# Reading a nanobody interface on a DUF2867 domain

A glutamate on a β-strand is the most distinctive feature of this site. Its charged end invites hydrogen bonds, while the rest of its side chain offers a surface for aromatic rings, and several binder residues crowd around it. The target is a DUF2867 domain-containing protein from Pseudomonadota, possibly one domain of a longer chain. The binder is a nanobody, a single antibody domain that reaches its target through three loops, CDR1, CDR2 and CDR3.

Target sequence: MRVTVVDSPPETSLLNAYHEAKAYTDGYSLDLPFEVTLAEYVEAFYTTWLFKLERLVLATLVDKPSNDKQAAELAAGERIIFAAWTLEAREADQILMCDFLSKTRSWLMCDGNRMWFGSAIVPKAVHSNGKAYLGIGFHLLIPFHRLYSKALLRAAAQKLIRLNKAH

Starting nanobody: QVQLVQSGGGLVQAGGSLRLSCAASVRGFFSYTMGWYRQAPGKQRELVADILGFGFARYADSGKGRFTISRDNAKNTVYLQMNRLKPEDTAVYYCHAKRYRRGGEEAWGQGTQVTVSS

A model of the two together, with the target as the first chain:
Amino acid sequence: MRVTVVDSPPETSLLNAYHEAKAYTDGYSLDLPFEVTLAEYVEAFYTTWLFKLERLVLATLVDKPSNDKQAAELAAGERIIFAAWTLEAREADQILMCDFLSKTRSWLMCDGNRMWFGSAIVPKAVHSNGKAYLGIGFHLLIPFHRLYSKALLRAAAQKLIRLNKAH
Amino acid sequence: QVQLVQSGGGLVQAGGSLRLSCAASVRGFFSYTMGWYRQAPGKQRELVADILGFGFARYADSGKGRFTISRDNAKNTVYLQMNRLKPEDTAVYYCHAKRYRRGGEEAWGQGTQVTVSS
């Protein structure tokens, strides 16, 4: 499946607030051969085998455990805290999640058969030196972050395809 | 509809401090970018500072290092702490709220005069 790099978030996206604020943002999209709801996408994204590896790390190293029922509750709009994330904003077609350190954001949106996944990375304290705004280590990790983001979106698509075939 | 009610402001001597407050009547306050703008006589309204729901803040150069924006999401309130005030900071200060998505709800407060005497 082809993942498309999104240079700028769509104008209606929740991620656009961070893009306009000049935080680091990136985004990716993927088209499914069928329509998907936001709830279906969100639940699939957070329950892929790949994301479950991240959930295991969060549970063991930072004491932020989670389960698939909680992912379903987040997807249904019945939960605002999931694993290491807190819901920052929700619309009918998208969510924006803030991590427990308030350093990164995760953005999920869908429209018909198209899914988006994007991220924002916010700087340290407002009164920090501008040179350390994103941190030196950030630049070394960007290629890994981009590869991982594409992998997460592909894994969600693969799961949704499997689920759609079971129907 | 978003309603913004400002408080604080007034007359202060140079070197002094003021704290502006702005209470918002909204659901989902943390999904709004909150900000402070100011307008001096004969000048365009300009951004002073803004802050996103979980604390990412930006500052204009004119107040950087002297002004601090903060928000209390439990009270639906945003603050601007202004320290070491200068006569050049004299202006009407406006609270601003904008929902994250483009085309979302946007509102302005009534304005608060800040006057810094030498």
């Amino acid at each position: 499946m082809r993942v498309t790099v999104v240079d700028s978030p769509p104008e209606t996206s929740l991620l656009n607030a961070y893009h306009e604020a000049k935080a680091y943002t990136d985004g990716y999209s993927l088209d499914l051969p069928f329509e998907v709801t936001l709830a279906e996408y969100v639940e699939a994204f957070y329950t892929t085998w790949l994301f479950k590896l991240e959930r295991l790390v969060l549970a063991t190293l930072v004491d932020k455990p989670s389960n698939d029922k909680q992912a379903a509750e987040l997807a249904a709009g019945e939960r605002i805290i999931f694993a290491a994330w807190t819901l920052e904003a929700r619309e009918a077609d998208q969510i924006l999640m803030c991590d427990f350190l308030s350093k990164t954001r995760s953005w999920l949106m869908c429209d018909g058969n198209r899914m988006w996944f994007g991220s924002a990375i916010v700087p340290k304290a407002v009164h920090s030196n501008g040179k350390a705004y994103l941190g030196i280590g950030f630049h070394l990790l960007i290629p890994f972050h981009r590869l991982y983001s594409k992998a997460l979106l592909r894994a969600a698509a693969q799961k949704l395809i499997r689920l759609n075939k079971a129907h | 509809q978003v309603q913004l009610v400002q408080s604080g402001g007034g007359l202060v001597q140079a070197g002094g401090s003021l704290r502006l407050s702005c209470a918002a009547s909204v659901r989902g306050f943390f999904s709004y970018t909150m900000g402070w703008y100011r307008q001096a006589p004969g000048k365009q309204r300009e951004l002073v500072a803004d802050i996103l729901g979980f604390g990412f803040a930006r500052y204009a150069d004119s107040g950087k290092g002297r002004f601090t924006i903060s928000r209390d999401n439990a009270k639906n309130t945003v603050y601007l702490q202004m320290n070491r005030l200068k006569p050049e900071d004299t202006a009407v200060y406006y609270c601003h709220a904008k929902r994250y998505r483009r085309g979302g709800e946007e509102a302005w407060g009534q304005g608060t005069q800040v006057t810094v005497s030498s």

Numbers simply count along each chain as shown, not by an antibody numbering scheme. The structures here are modelled, and whether a mutation helps or hurts binding is likewise a computed judgment, drawn from how a structure prediction model rates the interface, not a measurement.

The glutamate is E88 of the target. In the starting model, binder residues F30, F54 and Y100 pack against it, Y100 also hydrogen-bonds to it, and the side chain of S31 hydrogen-bonds to its backbone. Next to it lies a greasier patch made of target residues Y18, A21, A23, V122 and P123, where binder residue F56 sits. On another side, the CDR3 arginines R99, R101 and R102 face the target acids E11 and E91.

Each design below changes one or two residues of the reference, meaning the best design so far. A design that comes out ahead becomes the new reference; otherwise the reference stays as it is.

## Y to K at position 59, with R to Q at position 99

Y59, in CDR2, packs on target V126. R99, in CDR3, forms a salt bridge with target E91. This design changes both, placing a charge beside a valine and removing one beside a glutamate.

It comes out far behind the reference in the prediction, and neither new residue is placed with confidence. Losing the charge that pairs with E91 may contribute, as may setting a lysine against greasy V126, but the pair cannot be separated. The reference is unchanged.

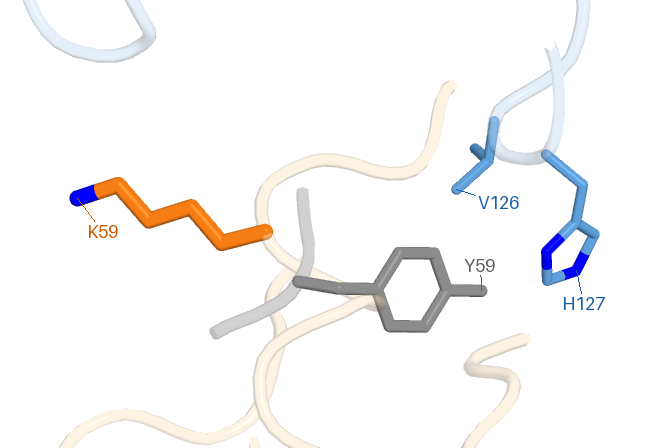
Y to K at position 59, laid onto the earlier design's pose, with the old side chain in gray, the new one in orange, and target residues V126 and H127 in blue. The close-ups each come from a single predicted structure, whose polar contacts are dashed; the text follows the consensus of the predictions, so the two can differ.

## A to P at position 57

A57 lies in CDR2 between F56 and R58 and has no steady contact with the target itself. The mutation swaps a small, flexible-backbone residue for proline, whose ring restricts the chain.

The prediction puts this design far behind, and the model no longer settles on a trustworthy placement. With no contact to lose at 57, the likely cause is indirect: proline's stiffness may disturb the loop that presents its neighbors. The mutation is dropped.

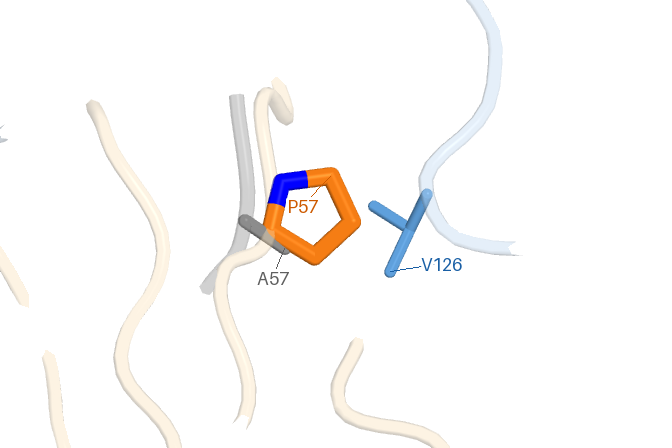
A to P at position 57, laid onto the earlier design's pose, with target residue V126.

## Y to S at position 32

Y32 is in CDR1, beside S31, and makes no steady contact with the target. The mutation trades a large aromatic side chain for a small polar one.

This design comes out ahead in the prediction and becomes the new reference, so S32 is carried forward. S32 touches nothing on the target either. The changes are elsewhere: Y100 now also packs on target L14 and A89, while S31 loses its hydrogen bond to the backbone of E88. The contacts do not show how position 32 brings this about.

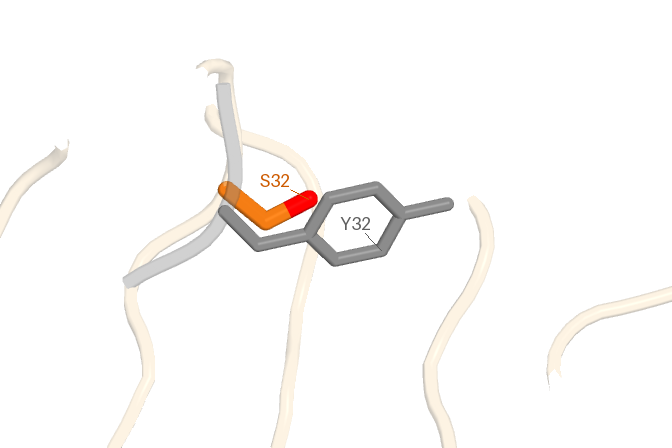
Y to S at position 32, where no target residue is close enough to be drawn.

## F to V at position 56

F56, in CDR2, packs on target residues Y18, A21, A23, V122 and P123. Valine is also hydrophobic, but smaller and without a ring.

The design falls far behind in the prediction, and V56 has no reliable placement. Greasiness alone seems not to be enough here; valine probably fills too little of the space the ring occupied. F56 stays.

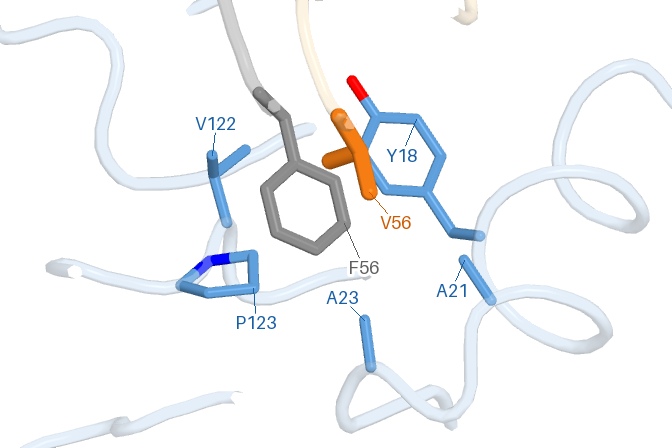
F to V at position 56, with target residues Y18, A21, A23, V122 and P123.

## R to F at position 102

R102, in CDR3, packs on target E11, forms a salt bridge with it, and shares a backbone-to-backbone hydrogen bond with it. The mutation replaces a positive charge with an uncharged aromatic ring.

Far behind is again the prediction's verdict, with no dependable pose for F102. The simplest inference is electrostatic: phenylalanine cannot pair with the acid at E11. R102 remains in the reference.

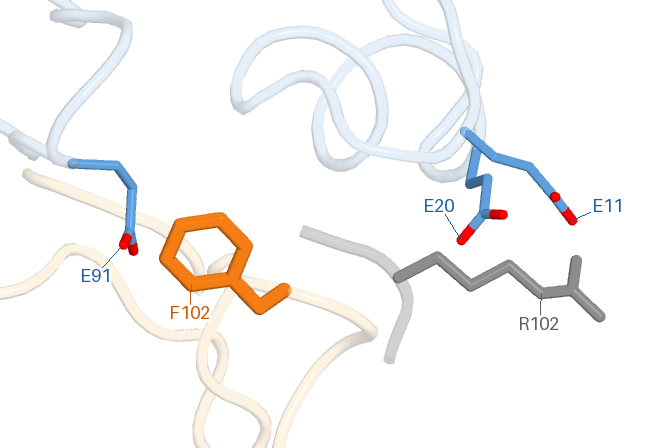
R to F at position 102, laid onto the earlier design's pose, with target residues E11, E20 and E91.

## R to V at position 58, with R to K at position 102

In the current reference, the side chain of R58 in CDR2 hydrogen-bonds to the backbone of target E20 and packs on A21. R102 holds E11 as before. This design makes 58 hydrophobic and keeps 102 positive.

It comes out ahead in the prediction, and both mutations are carried forward. V58 still packs on A21, though the bond to E20 is gone. K102 keeps the packing and the salt bridge with E11 but not the backbone bond. S31 regains its hydrogen bond to the backbone of E88. A hydrophobic side chain suits an alanine, and lysine preserves the charge, but the gain belongs to the pair and cannot be assigned to either.

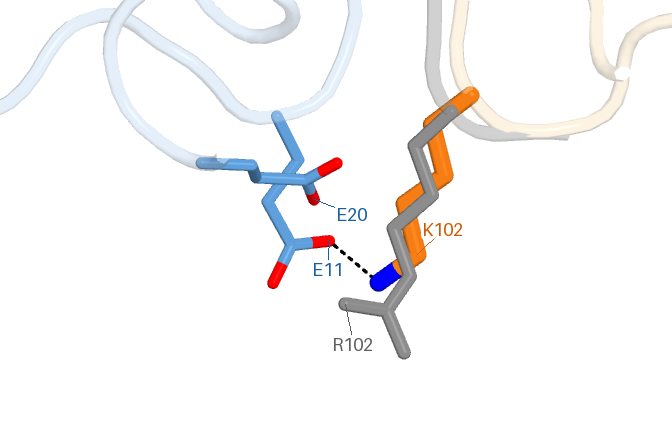
R to K at position 102, with target residues E11 and E20.

## S to F at position 31, with F to L at position 56

The side chain of S31 hydrogen-bonds to the backbone of target E88, and S31 also packs on A89. F56 sits on Y18, A21, A23 and V122. The design puts a ring at 31 and takes one away at 56.

The result is far behind in the prediction, and neither residue is confidently placed. Phenylalanine cannot make serine's side-chain hydrogen bond, and leucine lacks the ring of F56. Either loss could matter, and this design alone cannot say which does. Both mutations are set aside.

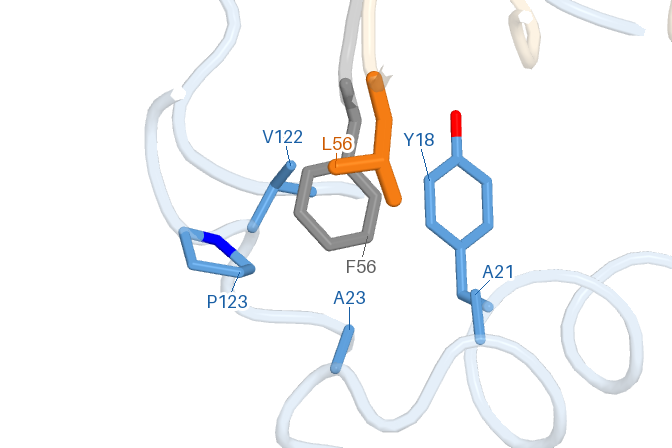
F to L at position 56, with target residues Y18, A21, A23, V122 and P123.

## V to N at position 58

V58, now part of the reference, packs on target A21. Asparagine is similar in size but polar.

This design comes out behind in the prediction. N58 only grazes A21, and no new hydrogen bond appears in return. A polar side chain is probably a poor match for alanine's small hydrophobic surface. V58 is kept.

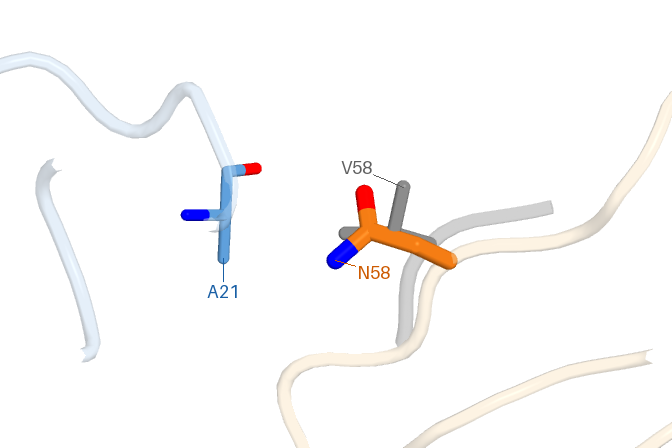
V to N at position 58, with target residue A21.

## G to D at position 53

G53, in CDR2, comes only marginally close to target E88. The mutation gives it a side chain carrying a negative charge.

In the prediction the design lands far behind. D53 gets no closer to E88 than glycine did, while S31 stops packing on A89 and L52 stops packing on A17. K102 does gain a backbone-to-backbone hydrogen bond with E11, evidently without making up the difference. Repulsion between two acids is the likely problem. G53 stays for now.

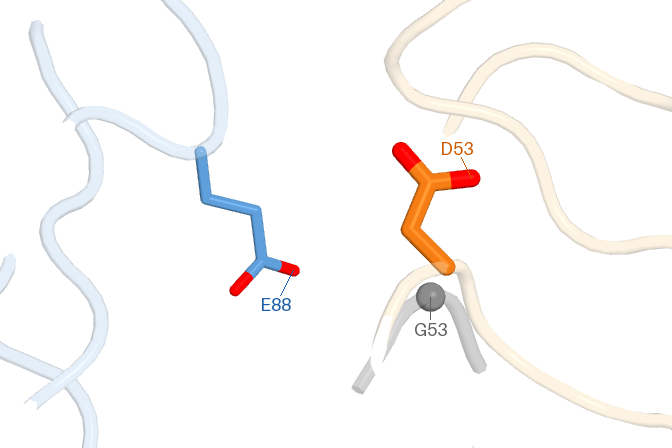
G to D at position 53, with target residue E88.

## S to F at position 31

Here the mutation at 31 is tested alone. S31 still hydrogen-bonds through its side chain to the backbone of E88 and packs on A89.

Alone, it comes out behind in the prediction, though not by the wide margin of the earlier pair. F31 has no steady contact with the target, and its neighbor F30 no longer packs on E88. The ring cannot replace serine's hydrogen bond and seems to find no surface of its own. S31 stays.

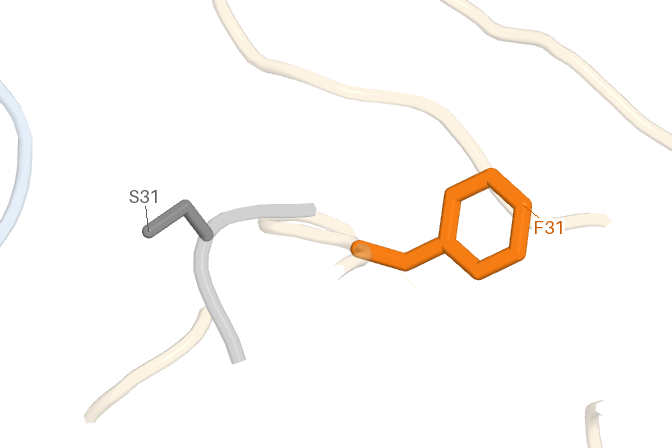
S to F at position 31, with the old binder laid onto the new pose and no target residue close enough to be drawn.

## F to I at position 56

F56 is still on Y18, A21, A23 and V122. Isoleucine is hydrophobic and bulkier than valine, but branched rather than flat.

The prediction places this design far behind, with no confident position for I56. As with valine, an aliphatic side chain apparently cannot stand in for the aromatic ring. The reference does not change.

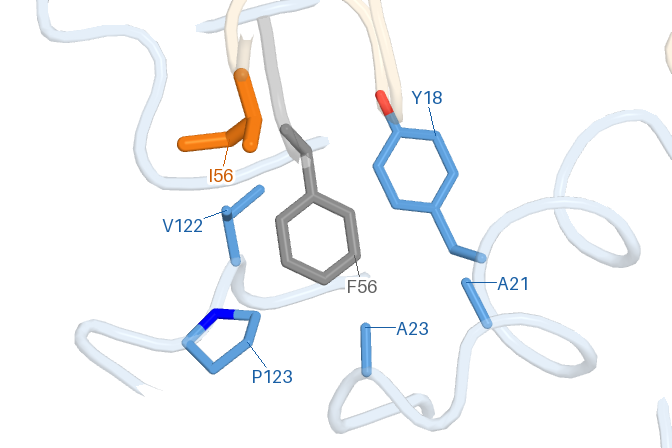
F to I at position 56, with target residues Y18, A21, A23, V122 and P123.

## T to D at position 33, with F to Y at position 56

T33, in CDR1, makes only slight contact with target A17. F56 keeps its usual patch. The design adds a negative charge at 33 and a hydroxyl group to the ring at 56.

It comes out behind in the prediction. Y56 looks well placed, keeping F56's contacts, adding P123, and hydrogen-bonding to the backbone of A21. D33 has no steady contact. The contacts at 56 therefore do not explain the setback; the charge at 33 may be to blame, but the mutations were not separated. Neither is carried forward.

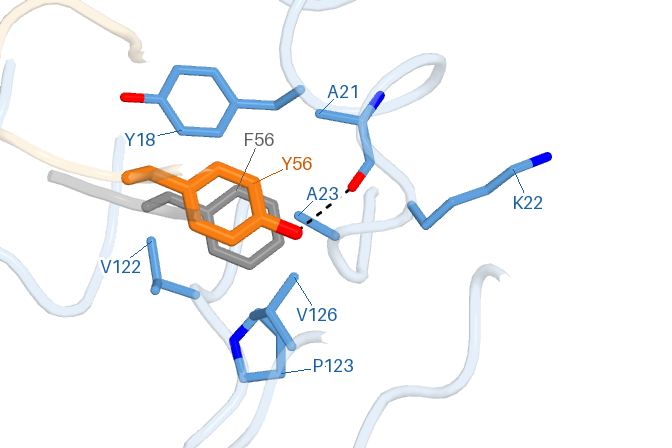
F to Y at position 56, with target residues Y18, A21, K22, A23, V122, P123 and V126.

## G to S at position 53

G53 still has only a marginal approach to E88. Serine adds a small, uncharged side chain that can hydrogen-bond.

This design comes out ahead in the prediction, and S53 joins the reference. It hydrogen-bonds to E88, a plausible source of the gain, since serine is polar without aspartate's charge. The whole pose also shifts, however. F30 moves from E88 to A89, S31 loses its contacts with E88 and A89, and Y100 gains packing on N16 and a hydrogen bond to E20. The improvement may not come from the new bond alone.

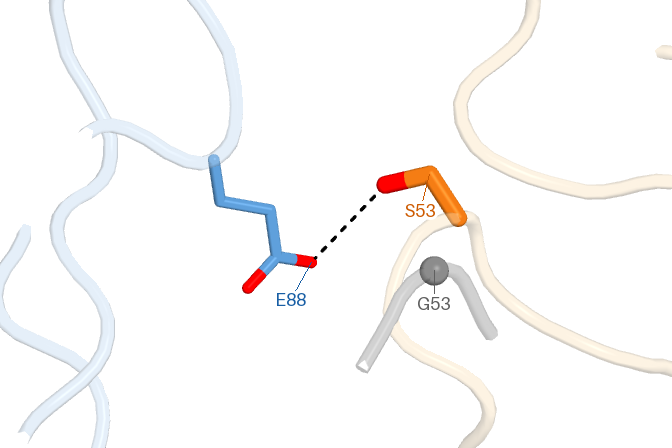
G to S at position 53, with target residue E88.

## Y to T at position 100, with R to H at position 101

In the shifted pose, Y100 of CDR3 packs on target S13, L14, N16, A17 and E20, and hydrogen-bonds to E20. R101 packs on E91 and shares a backbone-to-backbone hydrogen bond with T12. The design shrinks the first and weakens the positive charge of the second.

It comes out far behind in the prediction, with neither residue confidently placed. Threonine can still hydrogen-bond but has no ring to cover so broad a surface, which may be the main loss. Histidine's share is unknown. The reference holds.

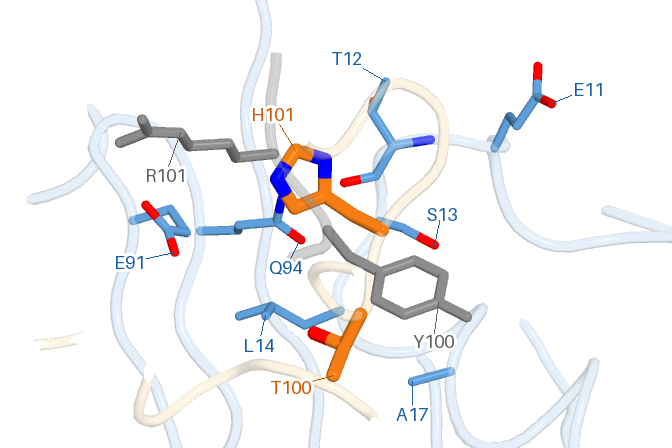
Y to T at position 100 and R to H at position 101, laid onto the earlier design's pose, with target residues E11, T12, S13, L14, A17, E91 and Q94.

## F to L at position 54

F54, in CDR2, packs on target T86, E88 and C98. Leucine is hydrophobic but smaller and not aromatic.

The design comes out behind in the prediction. L54 keeps E88 and C98 but loses T86, in line with a side chain that covers less surface. F54 stays.

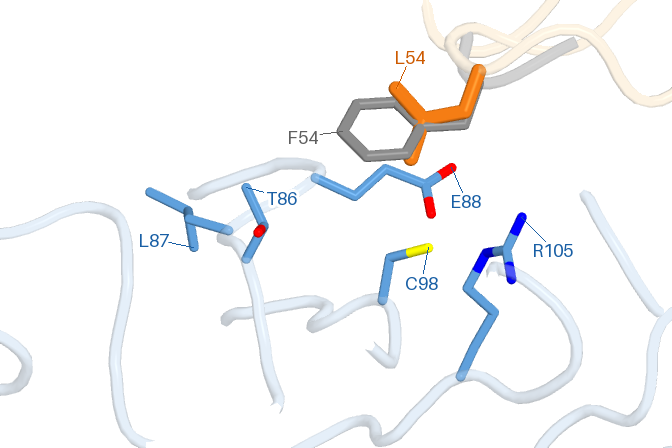
F to L at position 54, with target residues T86, L87, E88, C98 and R105.

## Y to K at position 100

Y100 has the same broad set of contacts, from S13 to E20. Lysine is long and positively charged, so it could in principle attract E20.

Even so, the prediction sets this design far behind, and K100 has no reliable pose. A charge suited to E20 evidently does not make up for the lost ring, which packs on four other residues as well. Y100 is retained.

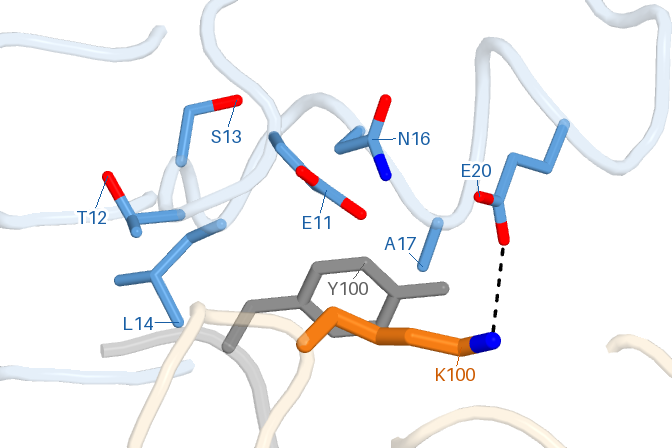
Y to K at position 100, with target residues E11, T12, S13, L14, N16, A17 and E20.

## F to Y at position 54

F54 again packs on T86, E88 and C98. Tyrosine keeps the ring and adds a hydroxyl group.

This design, too, comes out behind in the prediction. Y54 gains a hydrogen bond to the backbone of L87 and keeps E88 and C98, but loses T86, as leucine did. The added polar group seems not to repay the change in packing. F54 remains.

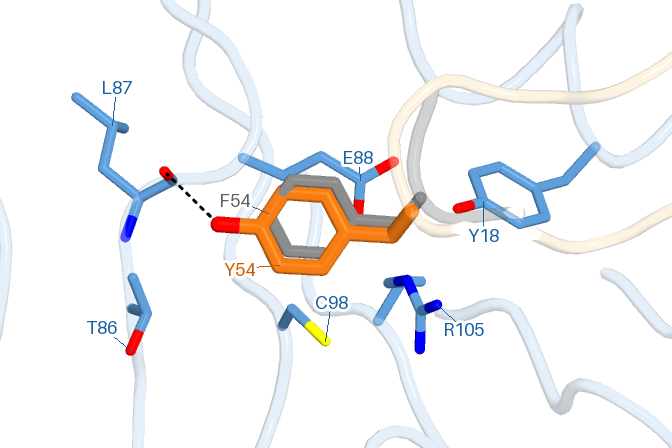
F to Y at position 54, with target residues Y18, T86, L87, E88, C98 and R105.

## The best design

The best design is the last reference: the starting nanobody with S32, S53, V58 and K102. In the prediction it comes out far ahead of the start, with a confidently modelled interface. K98 now pairs with target E20, R99 with E91, and K102 with D111 rather than E11.

Final design: QVQLVQSGGGLVQAGGSLRLSCAASVRGFFSSTMGWYRQAPGKQRELVADILSFGFAVYADSGKGRFTISRDNAKNTVYLQMNRLKPEDTAVYYCHAKRYRKGGEEAWGQGTQVTVSS

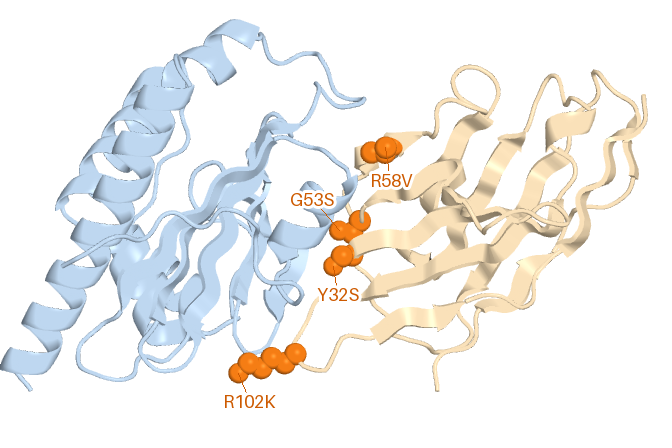
The whole final complex, with the target in pale blue, the binder in pale orange, and the side chains that differ from the start as orange spheres.

## What this target wants from a binder

The predictions favor aromatic rings at three positions. At 56, phenylalanine covers the patch of Y18, A21, A23, V122 and P123; valine and isoleucine each fall far behind, and leucine does so alongside another mutation. Tyrosine remains open, since it was tried only with a change at 33. At 100, tyrosine spans S13 to E20, and lysine alone is a heavy loss. At 54, phenylalanine is preferred over both leucine and tyrosine, by a smaller margin.

Around the rings, small side chains matched to their neighbors do best. Serine at 53 can hydrogen-bond to E88, where aspartate brings an unwelcome negative charge. Valine at 58 suits A21 better than asparagine does. Serine at 31 is preferred over phenylalanine, even though its own contacts fade in the final pose. Serine at 32 helps for reasons the contacts do not reveal.

The target's acids, E11, E20, E91 and D111, call for positive charge in CDR3. Position 102 tolerates lysine but not phenylalanine, although lysine was tried only together with V58. Arginine at 99 and 101 fits the same pattern, but neither was tested alone.

What the predictions advise against is trimming the rings at 56 and 100, adding negative charge next to E88, and putting proline at 57, where a residue that touches nothing may still shape the loop.